Client: A glutamate on one strand of my target is ringed by hydrogen bonds from an antibody loop. The target is single-stranded DNA-binding protein from Flavobacteriia: MSLRNKITLIGRTGKDVEIVQFENGKLAKVSLATSDYYTNALGEKVEETQWHNLVCNGKLADLMEKYVEKGKEIAVEGKVVYRNYDDKEGQKRYITEVRVDQLVLLGSK

My starting binder is an Fv: VH: QVQLKESGPGLVAPSQSLSITCTVSGFSLTDYGVNWIRQPPGKGLEWLGMILTAGLTVYNSALKSRLSITKDNSKSQVFLKMNSLQTDDTARYYCARGPSSEGGRNGLAYWGQGTLVTVSA VL: DIQMTQTTSSLSASLGDRVTISCRASHDIGDYLNWYQQKPDGTLKLLIYYASDLLSGVPSRFSGSGSGTDYSLTISNLEQEDVATYFCQQSPIYPLTFGGGTKLEIK

Predicted structure:
Amino acid sequence: MSLRNKITLIGRTGKDVEIVQFENGKLAKVSLATSDYYTNALGEKVEETQWHNLVCNGKLADLMEKYVEKGKEIAVEGKVVYRNYDDKEGQKRYITEVRVDQLVLLGSK
Amino acid sequence: QVQLKESGPGLVAPSQSLSITCTVSGFSLTDYGVNWIRQPPGKGLEWLGMILTAGLTVYNSALKSRLSITKDNSKSQVFLKMNSLQTDDTARYYCARGPSSEGGRNGLAYWGQGTLVTVSA
Amino acid sequence: DIQMTQTTSSLSASLGDRVTISCRASHDIGDYLNWYQQKPDGTLKLLIYYASDLLSGVPSRFSGSGSGTDYSLTISNLEQEDVATYFCQQSPIYPLTFGGGTKLEIK
């Protein structure tokens, strides 16, 4: 298997999971925050947070629906997908999603 | 034919490090993750950790400070390293395939035979 | 962590019997429960996943049931080859955890 489009993320969910139900299945969407820490040129410690749009289907969507709530720590592997759509005002919007193919639900504390 | 085989040192002294190699065949490490599980004599099974297809590792939090899981996809090998061994680390160590790239929780269908590691002075 | 409990550590039965092995989870695991057979030589084999789905090649005398926190493995028409230790294991939450095992012997 080629690793041409692979991403790994470990972080905490930022909101409750959104479920989109179809006749033939469901899709789970959730935002994931990952944080990096560094020292800037002034010697100050800085936290940099990045937000990722995760999308799961199939059995992974079922797991997200049942076990993932706001603030849950998870680890994922997936692929990056770039999409666009037209908003209510007809303007083209761009979104980057992570299509999750591996979901690790980390233990509760 | 899917196969996994553990190769380890057999006998290790306390405070030393353990290194075990899981050699796999019949599948690619870019398609499946690999788990490590151990079983002390006469006791139950303890999950140690896993390495996924892209190299993400997850460890049992009780042992995470002492564990390192790595792999070499081109050699079809997964490596377990455990530091600071004590006598209660005596166990049969197994590797097992999963999960798949589809991410389902289908159990661990393929196991190695396990290798016994004895920690004794 | 989710704790898995098999209160019966060993069980003795006769050939042809129906045997039920119980497993309890400390939290609702939503049918994400697997059953394994460990033969006396230490080899491990997956029997059942998702609480009740029989792995291909496993004899139909094995079945799984339960939901929520309470699960069971049933072996109907017990055969000599079924002498083994049986473990349940949850998979929704990491670390993966196993029950303590139930050793099955033939009288």

Consultant: That glutamate is E77, held by CDR-H2. Binder residues carry a VH or VL label, target residues have none, and numbering is sequential along each chain. All structures and binding effects here are computed predictions, with no laboratory measurement behind them.

Client: What does the first step, VH L52H, do?

Consultant: The leucine rests against E77 and Q102. The change is predicted to be very harmful, leaving no reliable pose. A rigid, polar ring may fit this space badly.

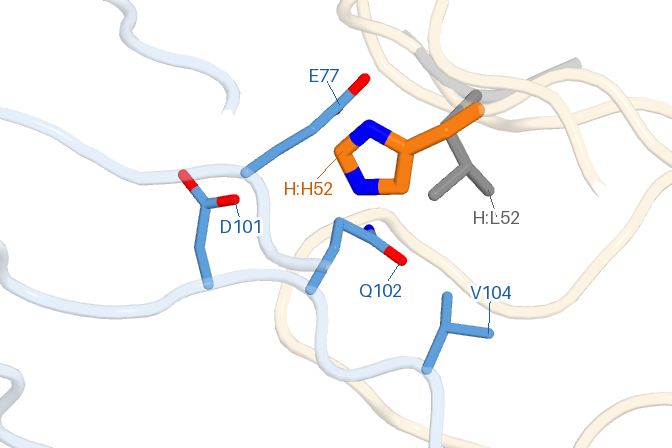
VH L52H overlaid on the earlier pose near E77 and Q102, with the old side chain gray, the new orange and target residues blue. In every panel, a dashed line is a polar contact in that particular model; the description keeps to bonds found in a majority of the models.

Client: And VL I29F?

Consultant: This CDR-L1 isoleucine hydrogen-bonds to Y67 through its backbone. Computed binding goes down sharply, and the Fv's placement becomes uncertain. The larger ring might distort the loop.

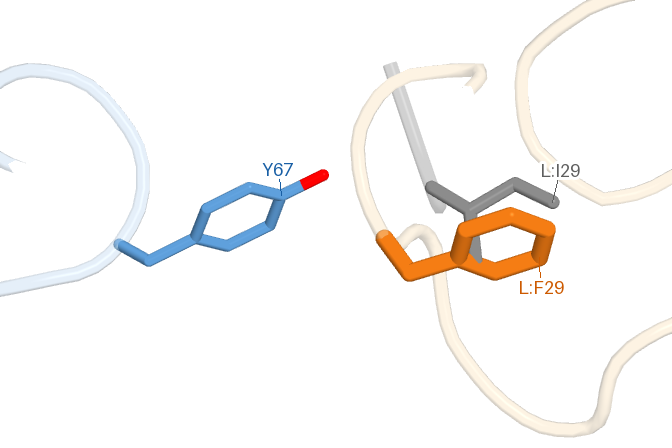
VL I29F beside Y67.

Client: What about VH L52E/G55K?

Consultant: The leucine contacts E77 and Q102, and the glycine's backbone bonds to E77. The variant is a far poorer predicted binder, with no dependable pose. A glutamate could repel E77, or the loop may need its glycine.

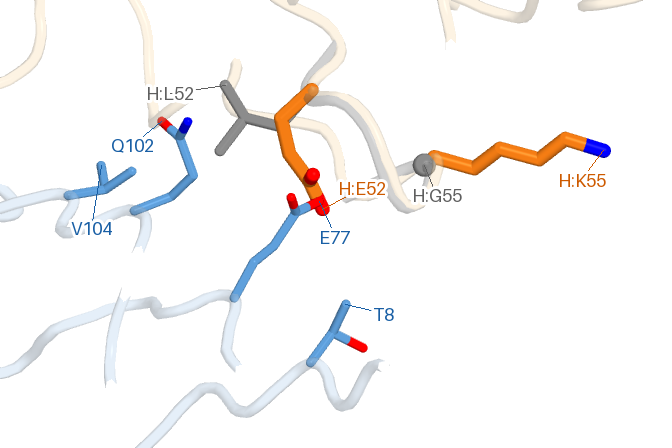
VH L52E/G55K overlaid on the earlier pose near T8, E77 and Q102.

Client: How does VL P92D fare?

Consultant: This CDR-L3 proline lies against Y67, on a target helix. Aspartate is predicted to be severely damaging. No convincing pose emerges, perhaps because a charge is costly to bury beside Y67 and L63.

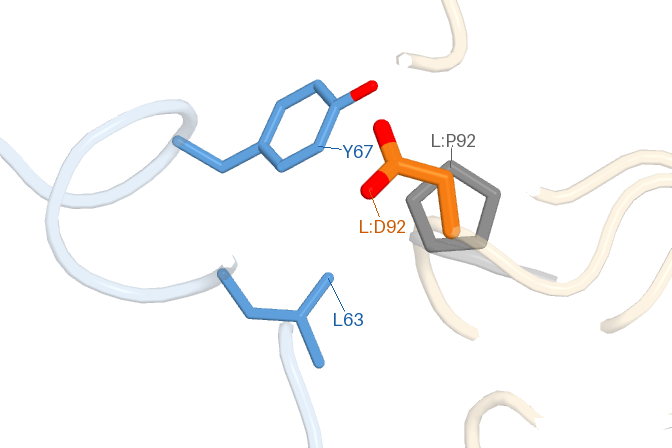
VL P92D overlaid on the earlier pose near L63 and Y67.

Client: What happens with VH A54V/G103Q?

Consultant: The alanine touches K6 and E77 and bonds to E77 through its backbone; the CDR-H3 glycine pairs backbones with D101. Together the changes are predicted to diminish binding greatly, and the complex is poorly defined. Crowding by the branched valine or lost glycine flexibility could be responsible.

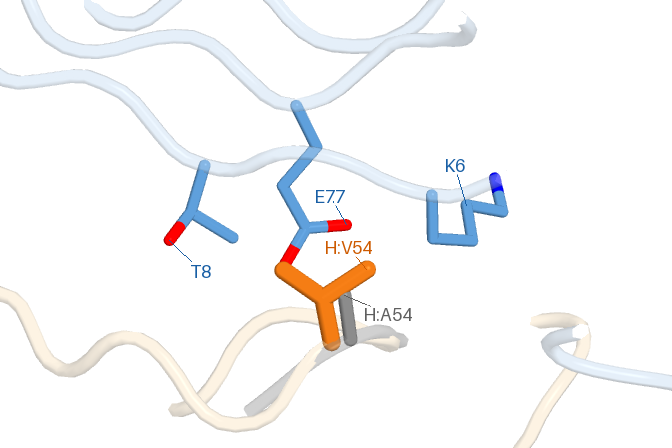
VH A54V overlaid on the earlier pose near K6, T8 and E77.

Client: And VH L52M?

Consultant: This again replaces the leucine against E77 and Q102, and computed binding goes down. Methionine touches E77 and V104, while VH M50 loses V104, and VH G55 and VH G103 lose their backbone bonds to the target. Leucine's shape seems to matter as well as its hydrophobicity.

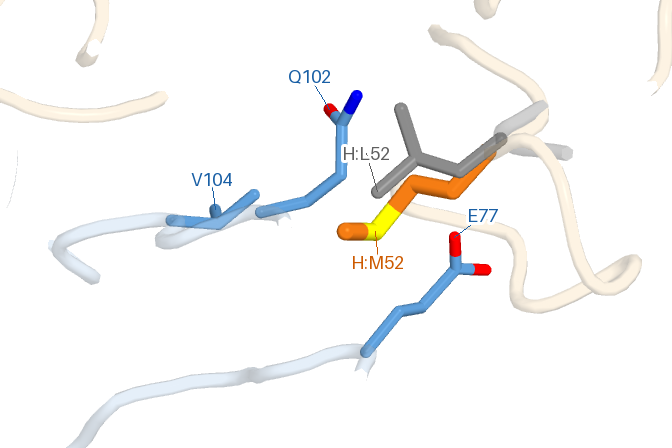
VH L52M with E77, Q102 and V104.

Client: What about changing both chains, with VH S100R/VL Y94E?

Consultant: The serine's backbone bonds to Q102; the tyrosine covers V104 and pairs backbones with L105 and G107. The step is predicted to be harmful. The arginine finds no lasting partner, and the glutamate still bonds to L105 and G107 but trades V104 for L106. VH G103 also releases D101, and VH R105 leaves L63 and L103 for K59. Either change could be responsible.

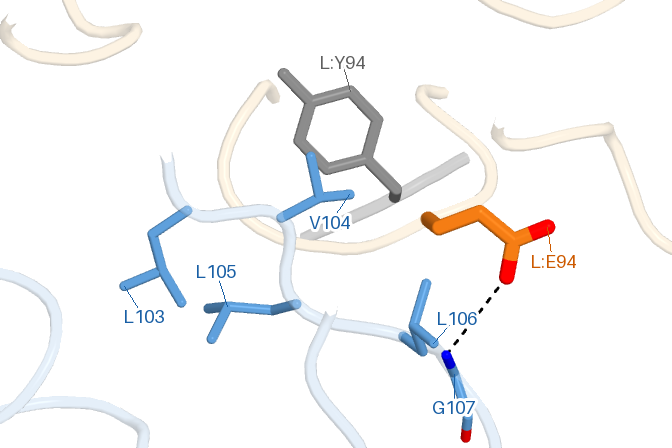
VL Y94E along the target segment from L103 to G107.

Client: What does VH T53V/A54K do?

Consultant: The threonine bonds to E77 through side chain and backbone, and the alanine sits against K6 and E77. The pair is predicted to boost binding and becomes the running best. Both new residues touch M1, which loses its bond to VH T30, and VH L56 gains V76. The lysine keeps alanine's contacts, bonds to the G78 backbone and forms a salt bridge with D101. That reach plausibly explains the gain, though this step cannot separate the two changes.

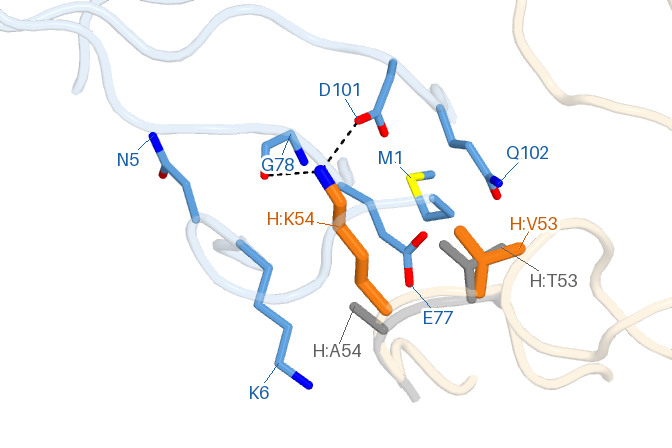
VH T53V/A54K with M1, K6, E77, G78 and D101.

Client: On that background, what about VH S101A?

Consultant: The serine only grazes D101 and Q102. The change is predicted to be harmless but no improvement, so it is not kept. Alanine merely brushes those residues and M1, suggesting the hydroxyl contributes little.

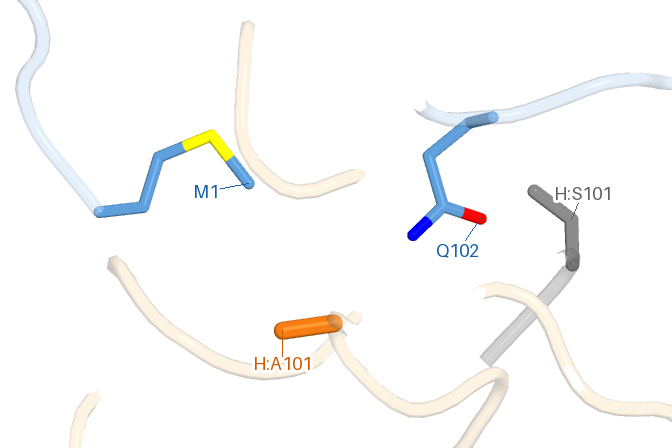
VH S101A near M1 and Q102, with the old binder overlaid on the new pose.

Client: And VL P92L?

Consultant: This replaces the proline against Y67. The variant is a better predicted binder, and the change joins the running best. Leucine reaches both Y67 and L105, although the VL D28 salt bridge to K66 goes, as do the backbone bonds from VL I29 and VL G30 to Y67. Fuller nonpolar packing apparently outweighs those losses, which fits the aspartate result.

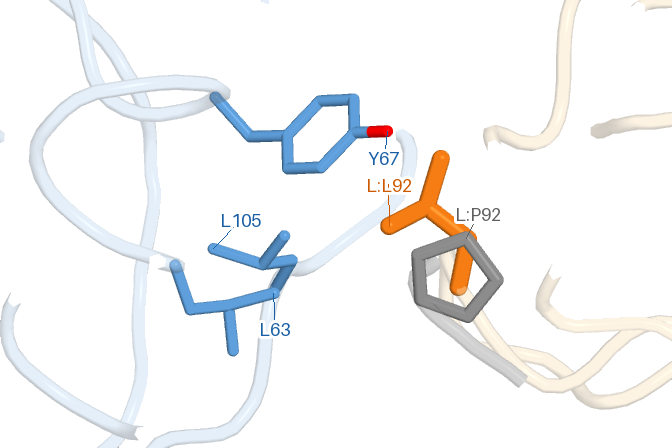
VL P92L with L63, Y67 and L105.

Client: How does VH T30S/VL L92F compare?

Consultant: The threonine now rests on L3, and the leucine on Y67 and L105. Computed binding goes down steeply. Serine only skims M1 and L3, phenylalanine keeps leucine's partners, and VH L56 loses V76. The ring may be too bulky or the threonine's methyl may matter; the contacts don't settle it.

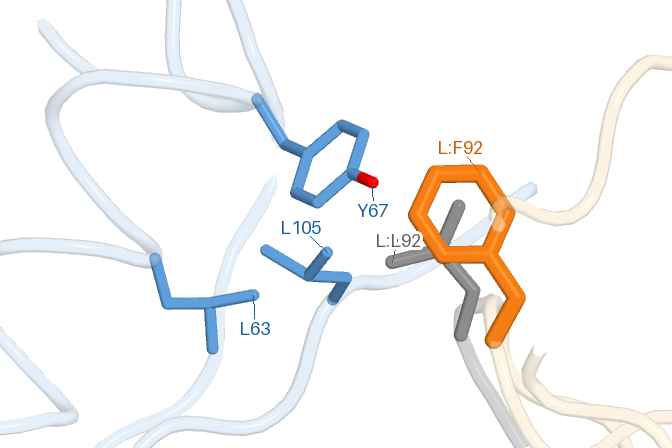
VL L92F with L63, Y67 and L105.

Client: What about reversing a charge with VH K54E?

Consultant: The lysine contacts K6, E77 and G78 and pairs with D101. The reversal is predicted to be very damaging. Glutamate gains a salt bridge to K6 but loses G78 and D101. VH T30 also leaves L3, and VH R105 shifts from L63 and L103 toward the like-charged K59. With E77 and D101 nearby, this spot probably prefers a positive charge.

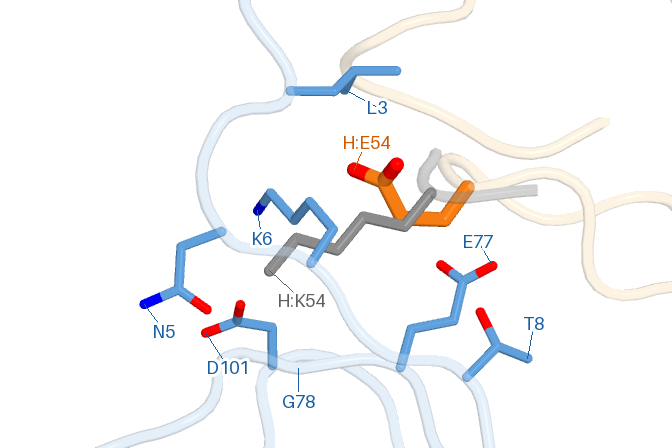
VH K54E with K6, E77, G78 and D101.

Client: And VH K54G/R105F?

Consultant: That removes the same lysine and the CDR-H3 arginine that lies on L63 and bonds to the L103 backbone. The result is a much poorer predicted binder. Glycine retains only the backbone bond to E77, phenylalanine makes no stable contact, and VH L56 loses V76. Losing the lysine's interactions is a likely cost, though either change may contribute.

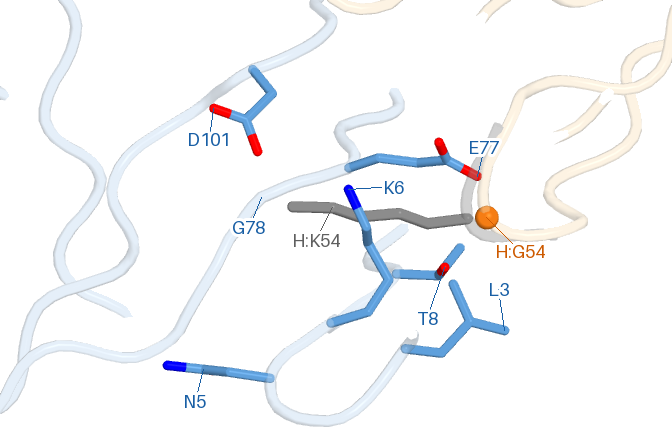
VH K54G with K6, E77, G78 and D101.

Client: What does VH R105Y do alone?

Consultant: It replaces the arginine at L63 and L103. The change is predicted to be tolerated, with binding about level, so the running best keeps arginine. Tyrosine leans on K59 instead, suggesting the arginine's contacts are replaceable.

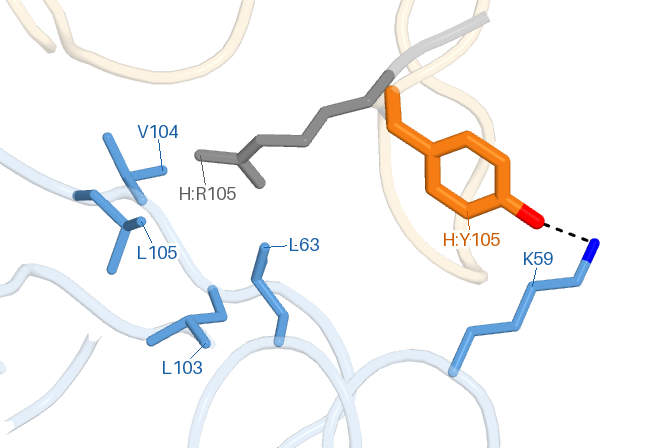
VH R105Y with K59, L63 and L103.

Client: How about VH G55Y/T57Y?

Consultant: The glycine's backbone bonds to E77, while the threonine hardly reaches I10. The pair is predicted to be highly harmful and yields no trustworthy pose. Two large rings may crowd the loop around E77.

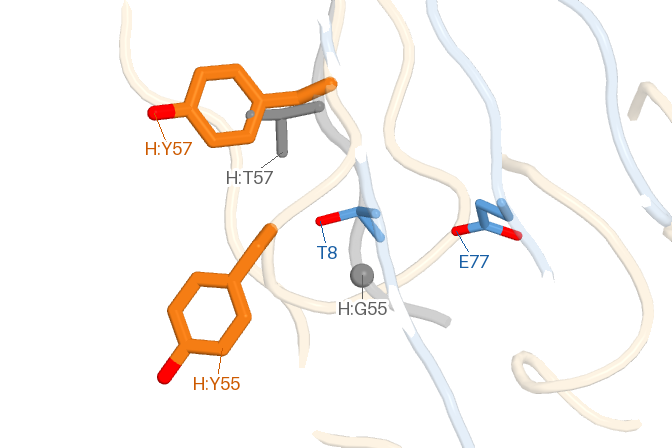
VH G55Y/T57Y overlaid on the earlier pose near T8 and E77.

Client: And VH G55D/L56I?

Consultant: Both backbones bond to E77, and the leucine spreads across T8, I10, A75, V76 and E77. The step is predicted to diminish binding greatly. The backbone bonds survive and aspartate pairs with K6, but isoleucine loses I10, A75 and V76. VH E102 and VH R105 approach K59, the arginine leaving L63 and L103. Reduced packing or loss of the glycine could outweigh the new salt bridge.

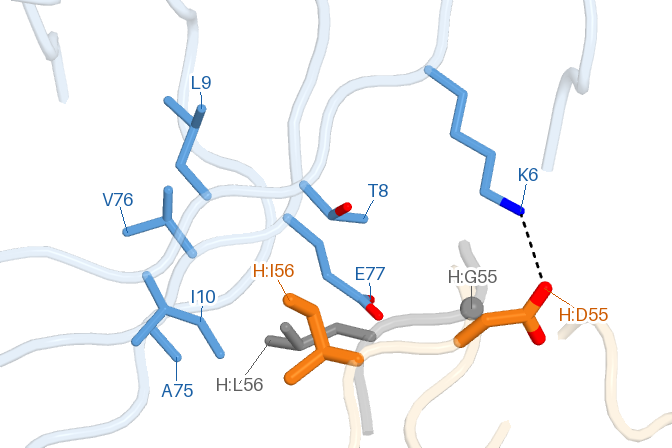
VH G55D/L56I with K6, T8, I10, A75, V76 and E77.

Client: Which design is best overall?

Consultant: The one carrying VH T53V/A54K and VL P92L, a far better predicted binder than the start, with a confidently modelled interface: VH: QVQLKESGPGLVAPSQSLSITCTVSGFSLTDYGVNWIRQPPGKGLEWLGMILVKGLTVYNSALKSRLSITKDNSKSQVFLKMNSLQTDDTARYYCARGPSSEGGRNGLAYWGQGTLVTVSA VL: DIQMTQTTSSLSASLGDRVTISCRASHDIGDYLNWYQQKPDGTLKLLIYYASDLLSGVPSRFSGSGSGTDYSLTISNLEQEDVATYFCQQSLIYPLTFGGGTKLEIK

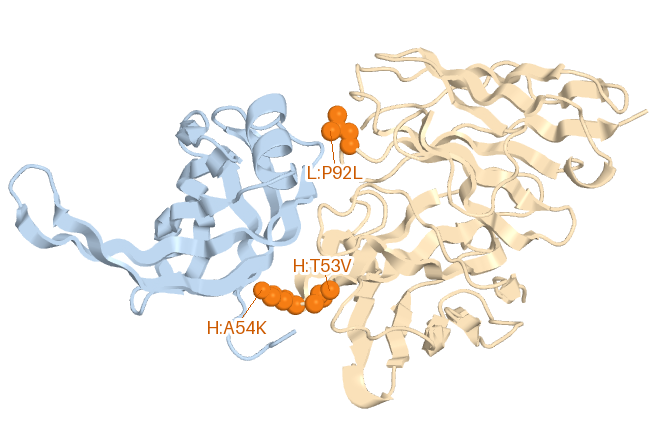
The final complex, target pale blue and binder pale orange, with the side chains from VH T53V/A54K and VL P92L as orange spheres.

Client: So what does this target want from a binder?

Consultant: The predictions favor a CDR-H2 backbone that hydrogen-bonds to E77 from VH V53 through VH L56. They favor leucine at VH 52 and a long, positive side chain at VH 54 reaching G78 and D101. Glycine at VH 55 and leucine at VH 56 look worth keeping, though that evidence comes only from paired changes.

On the other chain, they favor an aliphatic residue at VL 92 spanning Y67 and L105, with VL Y94 covering V104 and pairing with the target backbone. VH 101 accepts alanine and VH 105 accepts tyrosine, without predicted gain.

They argue against acidic residues at VH 54 or VL 92, phenylalanine at VL 29 and, less certainly, aromatic bulk at VL 92, VH 55 or VH 57. A new salt bridge is not enough in itself: both variants that gain one with K6 lose other contacts and are far poorer predicted binders.